# Redesigning a minibinder, side chain by side chain

Our target is the DUF1801 domain-containing protein from Leptospira ognonensis.

Target sequence: MHKQTKMDLQNPMVAEVYFNYPVAIREKLLQLRALVLLVARQTEGVGRIEEGLRWGEPSFLTTESKSGSTIRVHTVKNHPNQYAMYFNCKTDLINRFHQKYPTKLKFSGNRAILFELDEEIPLEIVKECITEALTYNLKKSKK

Starting minibinder: NSSEEQQEILIDRIKFLLAMLKFGIKKVKENGEVSEKTLKNIKNIRKSIIELIELLIKSIEESQ

Folding the sequences together gives this model.
């Protein structure tokens, strides 16, 4: 009954990564984590999210349903007052978001939505972006 | 329903903060001493857990 699973091993390691962030960054990244998990529960077809690490960064995968593309959250190199949500650069997700929210969100290349520590997360807009990522393989061409 | 989903997310957030706290305690045991940074982290996590528990209680009261 008590078999060690992939999720069991990754939970402590993911918790360790969050523990080690600077406190202000951690609080914001935990807020993003909560949004991903909430959207997953509220969106039909997504199912359970598998949390893990990709390149040492907290990651969110739809491994069970295979409904979406991977989301990651992390800091921004050389910008201690920024954090980011990262998307697979092979998707058109950032292009979609840029077209929808050209002034409401900030971006880095074709990979990331950027956030500032001293600004509020635009919750409804970010939830829509998370939805697009988590349903990427179900609603790939949605604008 | 929406209130149950919010309560489940609050419970998950509390559980995850407890996992973080467990790591913090393990780090203290392994190092044999408590750094100021580690103690500050543990106190911050405790504060966050308390706040989430209060939000969970409020959510339960409002859903009745």
């Amino acid at each position: 009954m008590h078999k060690q699973t992939k999720m069991d091993l990754q939970n402590p390691m993911v918790a360790e990564v969050y523990f080690n962030y600077p406190v202000a960054i951690r609080e914001k990244l935990l807020q993003l984590r909560a949004l991903v998990l909430l959207v997953a529960r509220q969106t039909e077809g997504v199912g359970r999210i598998e949390e893990g690490l990709r390149w040492g960064e907290p990651s969110f995968l739809t491994t069970e349903s295979k409904s979406g593309s991977t989301i990651r959250v992390h800091t921004v190199k050389n910008h201690p007052n920024q954090y980011a949500m990262y998307f697979n650069c092979k998707t058109d997700l950032i292009n979609r978001f840029h077209q929808k929210y050209p002034t409401k969100l900030k971006f880095s290349g074709n990979r990331a939505i950027l956030f500032e520590l001293d600004e509020e997360i635009p919750l409804e807009i970010v939830k829509e972006c998370i939805t697009e990522a988590l349903t990427y393989n179900l609603k790939k061409s949605k604008k | 329903n929406s209130s149950e989903e919010q309560q489940e997310i609050l419970i998950d957030r509390i559980k995850f903060l407890l996992a973080m706290l467990k790591f913090g305690i393990k780090k203290v045991k392994e190092n044999g001493e408590v750094s100021e940074k580690t103690l500050k982290n543990i106190k911050n996590i405790r504060k966050s857990i308390i706040e989430l528990i209060e939000l969970l209680i409020k959510s339960i009261e409002e859903s009745q």

Every structure and outcome here is computed rather than measured, with each effect judged by comparing predicted interfaces.

## Trial 1: A19F

We begin on the binder's first helix, where Ala19 just grazes target Asn11 and Ala15. Relative to the reference, meaning our best design so far, A19F seems to leave predicted complex formation unaffected. The new ring lies against target Met7, Gln10, Asn11, Pro12 and Ala15, so extra contact alone is apparently not enough. We keep alanine.

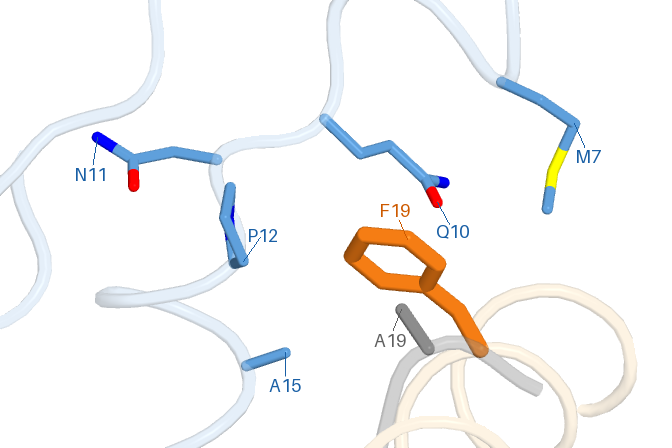
A19F, with the old side chain gray, the new one orange, and target Met7, Gln10, Asn11, Pro12 and Ala15 blue. These views use one predicted model apiece and draw its polar contacts as dashes; a bond that most other predictions lack is treated as absent in the text.

## Trial 2: N44E

On the binder's second helix, Asn44 brushes target Val23, Arg26 and Glu27. With N44E, the binder is expected to bind less avidly than the reference. The glutamate rests on Val23, but probably pays for bringing a negative charge beside that nonpolar group and near Glu27. We set it aside.

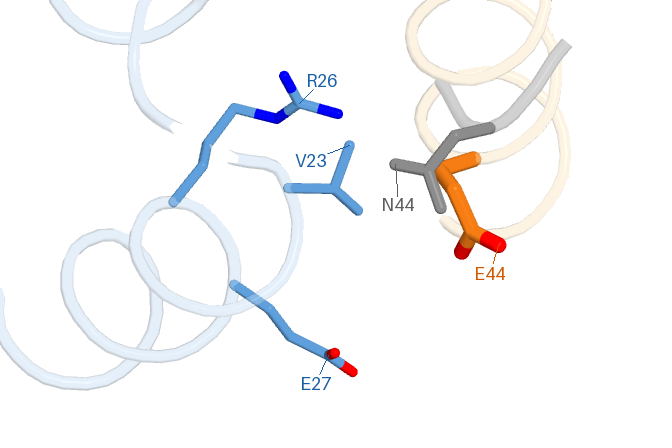
N44E beside target Val23, Arg26 and Glu27.

## Trial 3: F16W/A19N

Binder Phe16, on the first helix, nestles among target Val14, Ala15, Tyr18, Leu30 and Arg33, while binder Ala19 hardly reaches the target. For F16W/A19N, the prediction is roughly equal affinity. Tryptophan keeps the old partners and adds target Gln10, whose backbone also hydrogen-bonds to the new asparagine. Binder Asn41, however, loses its hydrogen bond to target Arg26. Gains and losses may cancel, and the reference stands.

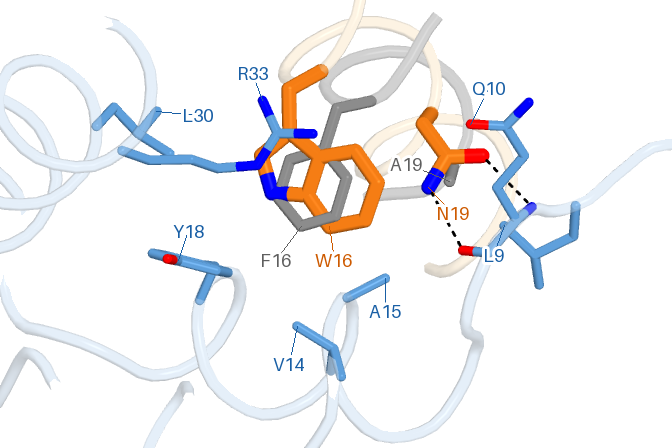
F16W/A19N among target residues including Gln10, Val14, Tyr18, Leu30 and Arg33.

## Trial 4: A19L/M20R

Now we replace the binder's lightly engaged Ala19 together with Met20, which sits against target Ala15, Tyr18, Phe19, Arg26 and Leu30. Here's my read on A19L/M20R: probably a large loss in predicted affinity. No reliable bound arrangement emerges. I suspect arginine's charge suits this largely nonpolar patch poorly, though the pair cannot separate the two changes. Neither is kept.

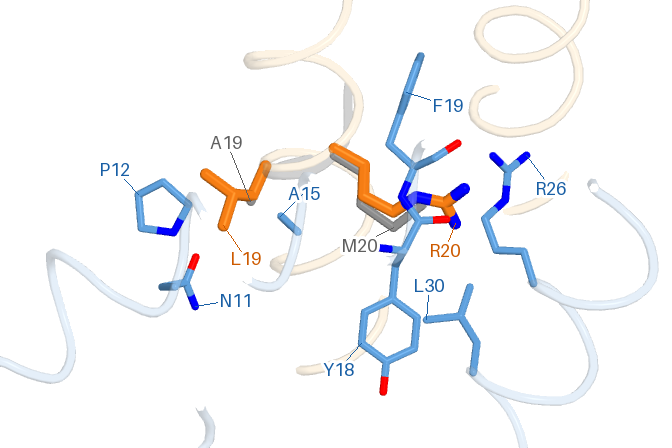
A19L/M20R laid onto the earlier design's pose, near target Ala15, Tyr18, Phe19, Arg26 and Leu30.

## Trial 5: F16H/T38M

Binder Phe16 covers the patch around target Tyr18 and Leu30, and binder Thr38, on the second helix, skims target Phe19. Our model estimates that F16H/T38M greatly diminishes binding, and it cannot place the binder with confidence. The smaller, more polar histidine may cover that patch badly, but the methionine could share the blame. We drop both.

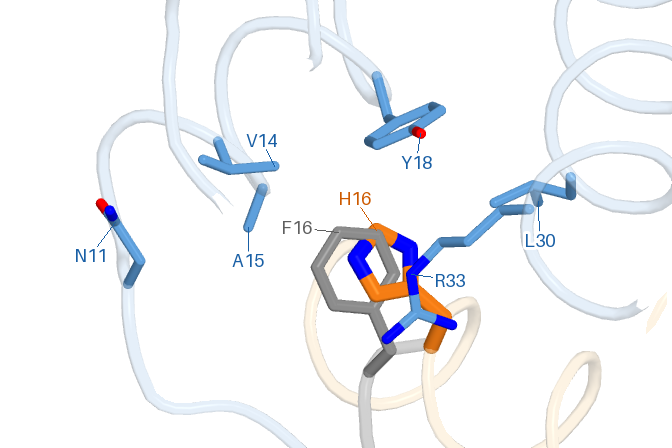
F16H with target Asn11, Val14, Ala15, Tyr18, Leu30 and Arg33.

## Trial 6: M20K

This time binder Met20 changes alone, amid target Ala15, Tyr18, Phe19, Arg26 and Leu30. Relative to the reference, M20K seems to strongly disfavor the modelled complex. There is no trustworthy arrangement to inspect, but burying a positive charge near target Arg26 is a plausible cost, and would fit the arginine variant too. Methionine stays.

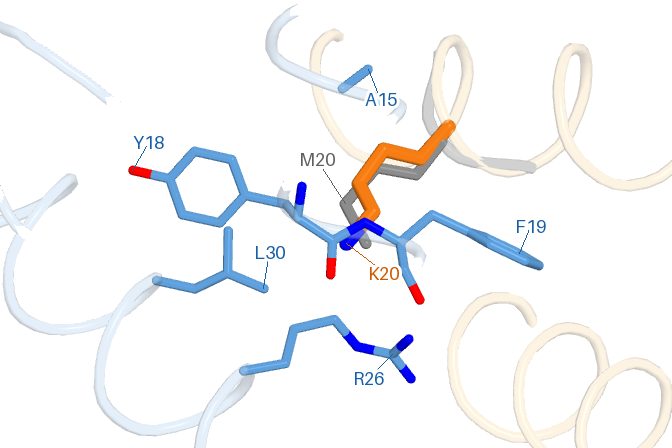
M20K laid onto the earlier design's pose, with target Ala15, Tyr18, Phe19, Arg26 and Leu30.

## Trial 7: K27Y

Farther along the binder's first helix, Lys27 makes glancing contact with target Asn20. The K27Y binder is predicted to bind about as avidly as the reference. Tyrosine finds no lasting partner, which suggests that this position lies at the margin of the interface. We retain lysine.

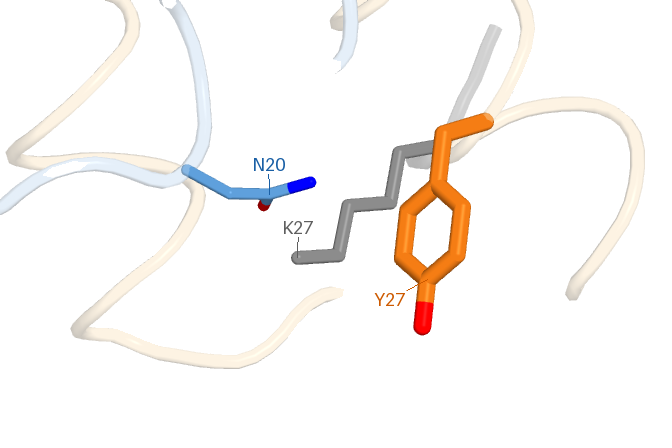
K27Y near target Asn20.

## Trial 8: N44L

We return to binder Asn44 and its faint contacts with target Val23, Arg26 and Glu27. Variant N44L gives a predicted affinity gain and becomes the reference. Leucine leans on Val23, just as glutamate did. With the same partner and opposite outcomes, the likely difference is chemistry: leucine offers the valine a nonpolar surface without adding charge near Glu27.

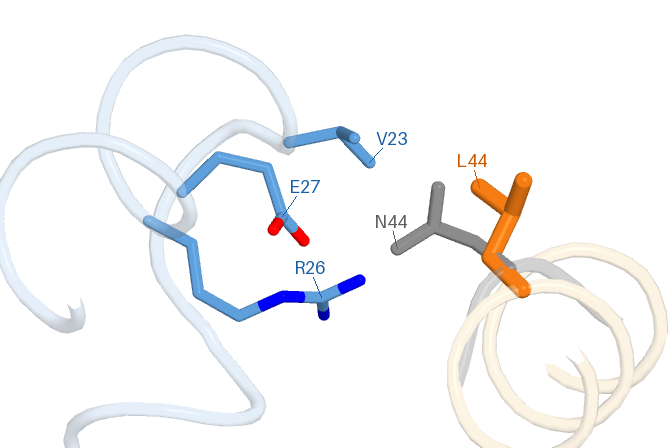
N44L beside target Val23, Arg26 and Glu27.

## Trial 9: F23M/I45M

These changes span both binder helices: Phe23 contacts target Glu16 and Phe19, and binder Ile45 contacts target Phe19 and Arg26. My read on F23M/I45M is probably a large loss in computed affinity. Binder Met45 keeps the same partners, but Met23 trades target Phe19 for Ala15. The binder shifts, and its Ile9 leaves target Leu37 and Arg41. Losing contact between aromatic rings may matter, although neither change is isolated. We take neither forward.

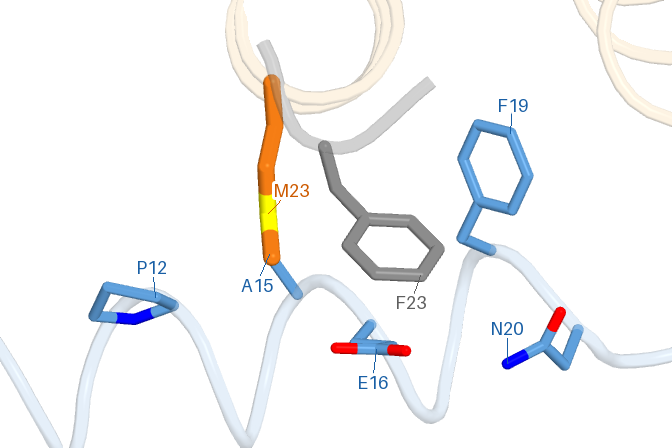
F23M with target Pro12, Ala15, Glu16, Phe19 and Asn20.

## Trial 10: F23Y

Here we add a hydroxyl to binder Phe23, the ring lying against target Glu16 and Phe19. Our model estimates that F23Y leaves binding essentially unchanged. Tyrosine holds both contacts, so the ring presumably does the work and the hydroxyl adds little. We stay with phenylalanine.

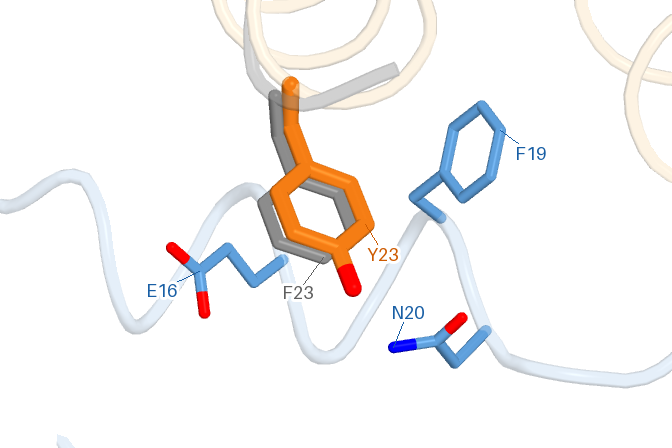
F23Y beside target Glu16, Phe19 and Asn20.

## Trial 11: F16L/F23M

Next we replace two binder rings: Phe16, in the patch around target Tyr18, and Phe23, against target Glu16 and Phe19. Relative to the reference, F16L/F23M is predicted to disfavor complex formation. Leucine keeps target Ala15, Tyr18 and Arg33 but loses Val14 and Leu30, while the new methionine reaches only Glu16. Thinner nonpolar coverage is a likely cause, at either position or both. The reference holds.

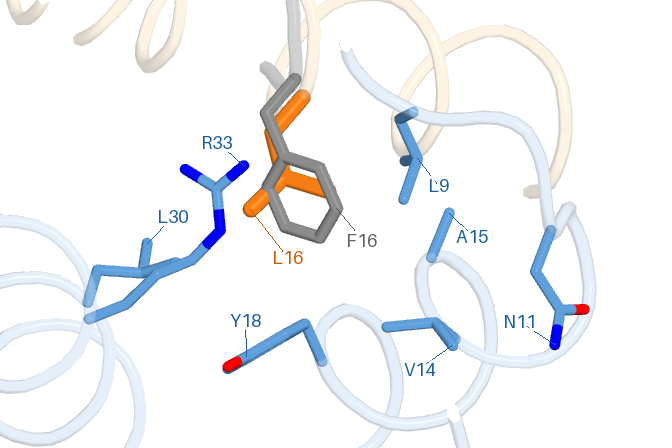
F16L among target residues including Val14, Ala15, Tyr18, Leu30 and Arg33.

## Trial 12: D12L

Asp12, on the binder's first helix, forms a salt bridge with target Arg33. With D12L, the modelled binder should bind about as avidly as the reference. Leucine exchanges the bridge for contact with target Ala34 and Leu37. Binder Ile9 and Arg13 lose some packing, while binder Glu5 gains a salt bridge to target Lys127. It looks like an even trade, and we keep aspartate.

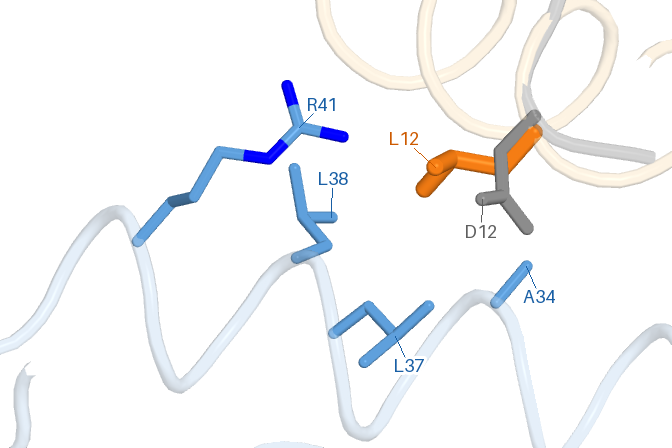
D12L, with the old binder laid onto the new pose, near target Ala34, Leu37, Leu38 and Arg41.

## Trial 13: E5Q/E8F

Early in the first helix, binder Glu5 lightly meets target Leu38, Arg41 and Gln42, and binder Glu8 rests against that same arginine. For E5Q/E8F, predicted affinity comes out about level. The glutamine hydrogen-bonds to target Gln42, and the phenylalanine lies on Arg41. This end of the helix seems tolerant of different chemistry, but we adopt neither change.

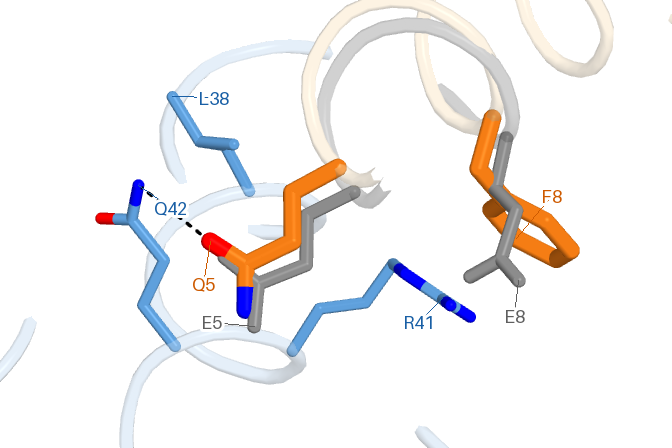
E5Q/E8F with target Leu38, Arg41 and Gln42.

## Trial 14: D12W

We revisit binder Asp12, the salt-bridge partner of target Arg33. My read on D12W: probably a loss in predicted affinity. Tryptophan settles on target Leu37, and binder Ile9 loses target Leu37 and Arg41. The D12L variant gave up those contacts and the bridge too, but also reached target Ala34, so perhaps the bulkier ring fits too poorly to compensate. Aspartate remains.

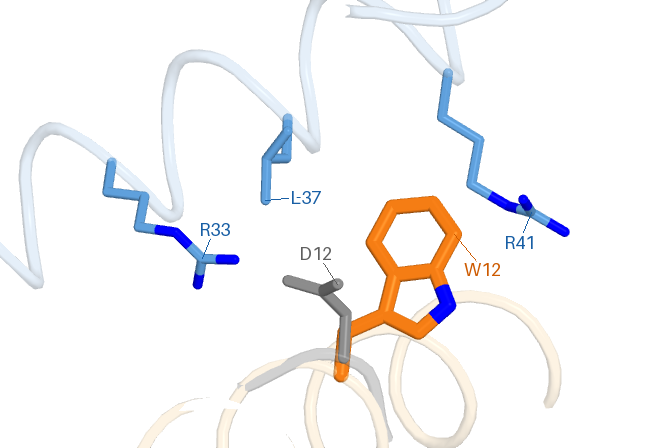
D12W beside target Arg33, Leu37 and Arg41.

## Trial 15: I9W

Binder Ile9, on the first helix, tucks against target Leu37, Leu38 and Arg41. Our model estimates that I9W diminishes binding. Tryptophan gives up those partners for target Ala34, which binder Arg13 no longer contacts. The large, flat ring probably cannot sit where the compact isoleucine does, so we leave this change behind.

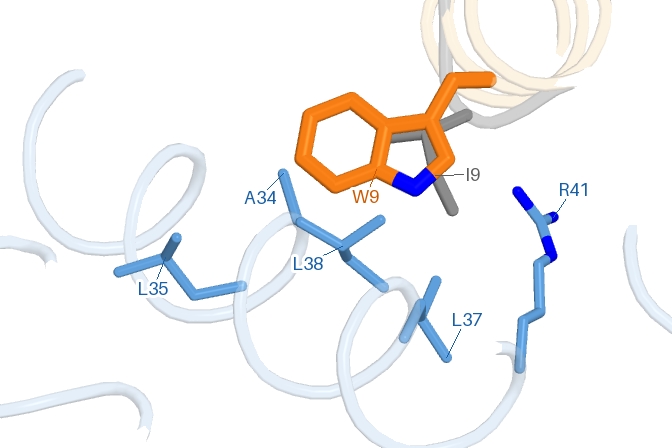
I9W with target Ala34, Leu35, Leu37, Leu38 and Arg41.

## Trial 16: M20L

We come back to binder Met20, surrounded by target Ala15, Tyr18, Phe19, Arg26 and Leu30. Relative to the reference, M20L seems to favor formation of the predicted complex, and it joins N44L in a new reference.

Leucine contacts only target Ala15 and Tyr18, and the binder shifts. Its Glu5 now meets target Leu38 and pairs with Lys127, though it also nears the like-charged Glu124. Binder Ile9 and Arg13 lose some packing. Similar rearrangements accompanied F23M/I45M and D12L, so these contacts don't explain the gain. Possibly leucine helps by staying nonpolar while being less flexible than methionine.

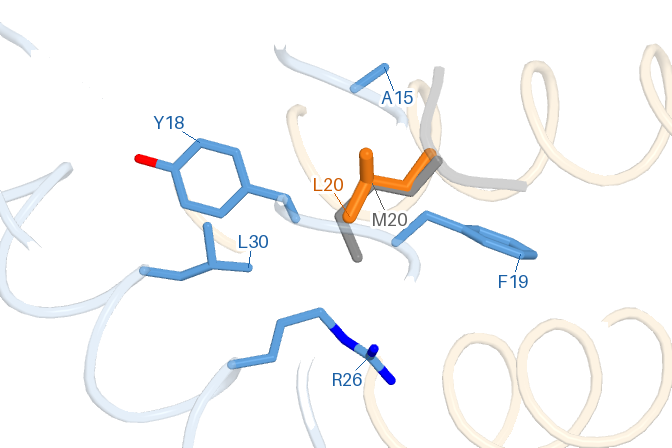
M20L among target Ala15, Tyr18, Phe19, Arg26 and Leu30.

## Trial 17: K26R

Lys26, on the binder's first helix, has no consistent partner on the target. The K26R binder is expected to bind about as avidly as the reference. Arginine finds no partner either, and exchanging positive side chains outside the interface presumably matters little. We keep lysine.

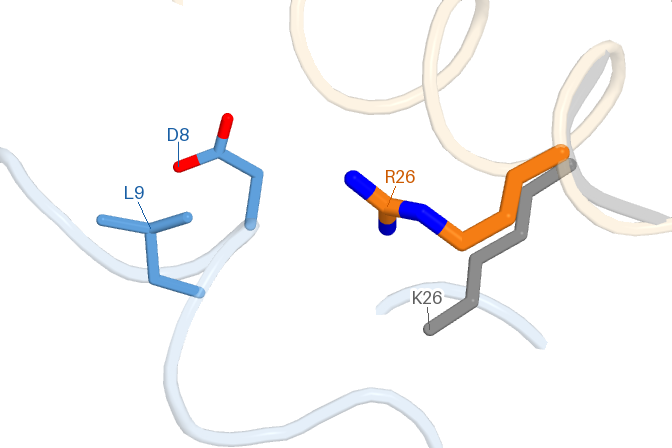
K26R with target Asp8 and Leu9.

## Trial 18: F16M/L17N

In the current reference, binder Phe16 touches target Tyr18, Leu30 and Arg33, and its neighbor Leu17 also touches target Leu30. Variant F16M/L17N brings a predicted affinity gain, and both changes enter the reference. Methionine preserves the ring's partners, while asparagine hydrogen-bonds to target Glu27. Adding a polar contact while retaining nonpolar cover may explain the result, but we cannot credit either change alone.

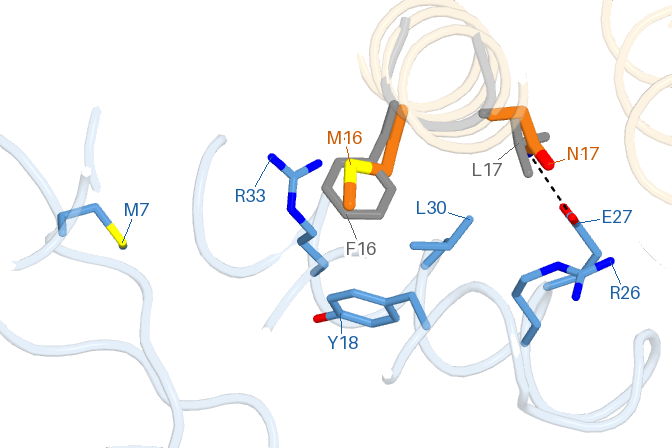
F16M/L17N among target Met7, Tyr18, Arg26, Glu27, Leu30 and Arg33.

## Trial 19: S2K

Ser2, near the binder's amino terminus, makes no sustained contact with the target. My read on S2K: probably no real difference in predicted affinity. Lysine does form a salt bridge with target Glu124, but at a chain end, likely mobile and exposed to water, such a pair may be worth little. Serine stays.

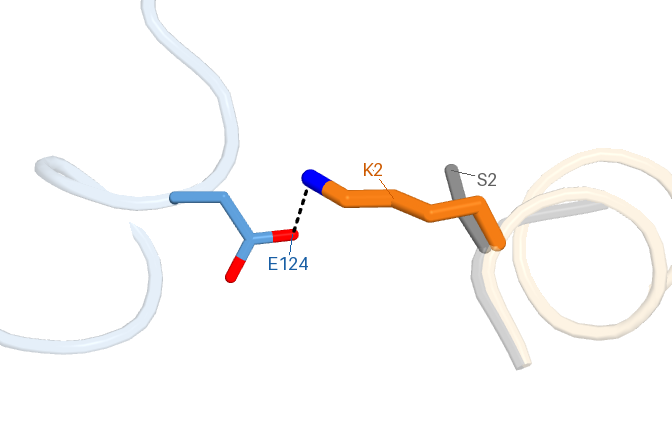
S2K beside target Glu124.

## The resulting design: F16M/L17N/M20L/N44L

The best design overall carries F16M/L17N/M20L/N44L. Its interface is confidently modelled, and its predicted binding is far better than that of the start.

Final sequence: NSSEEQQEILIDRIKMNLALLKFGIKKVKENGEVSEKTLKNIKLIRKSIIELIELLIKSIEESQ

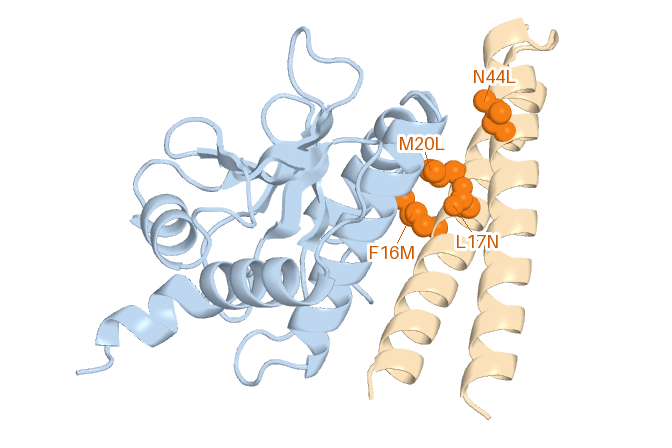
The whole final complex, with the target pale blue, the binder pale orange and side chains that differ from the start as orange spheres.

## What this target wants from a binder

The predictions favor a nonpolar center, with binder positions 16, 20 and 23 covering target Ala15, Tyr18, Phe19 and Leu30. Leucine is the preferred residue among those tried at 20. Position 23 accepts phenylalanine or tyrosine, and both paired changes that put methionine there fare worse. Position 16 need not be aromatic: phenylalanine serves, as do tryptophan and methionine within their pairs, and all reach target Leu30.

On the binder's second helix, the predictions favor leucine at 44 against target Val23, while binder Asn41, Ile42 and Ile45 gather around target Phe19. On the first, compact isoleucine at 9 meets target Ala34 and Leu38. Polar contacts border this packing: binder Arg13, Asn17 and Ser48 engage target Glu27, and binder Glu5, Glu8 and Asp12 pair with target Lys127, Arg41 and Arg33, respectively. Those binder acids appear replaceable, at least in the earlier reference where they are tested.

The predictions argue against positive charge at binder position 20, negative charge at 44, and tryptophan at 9 or 12. They also give little reward for extra contacts at the edges, such as binder positions 2 and 19.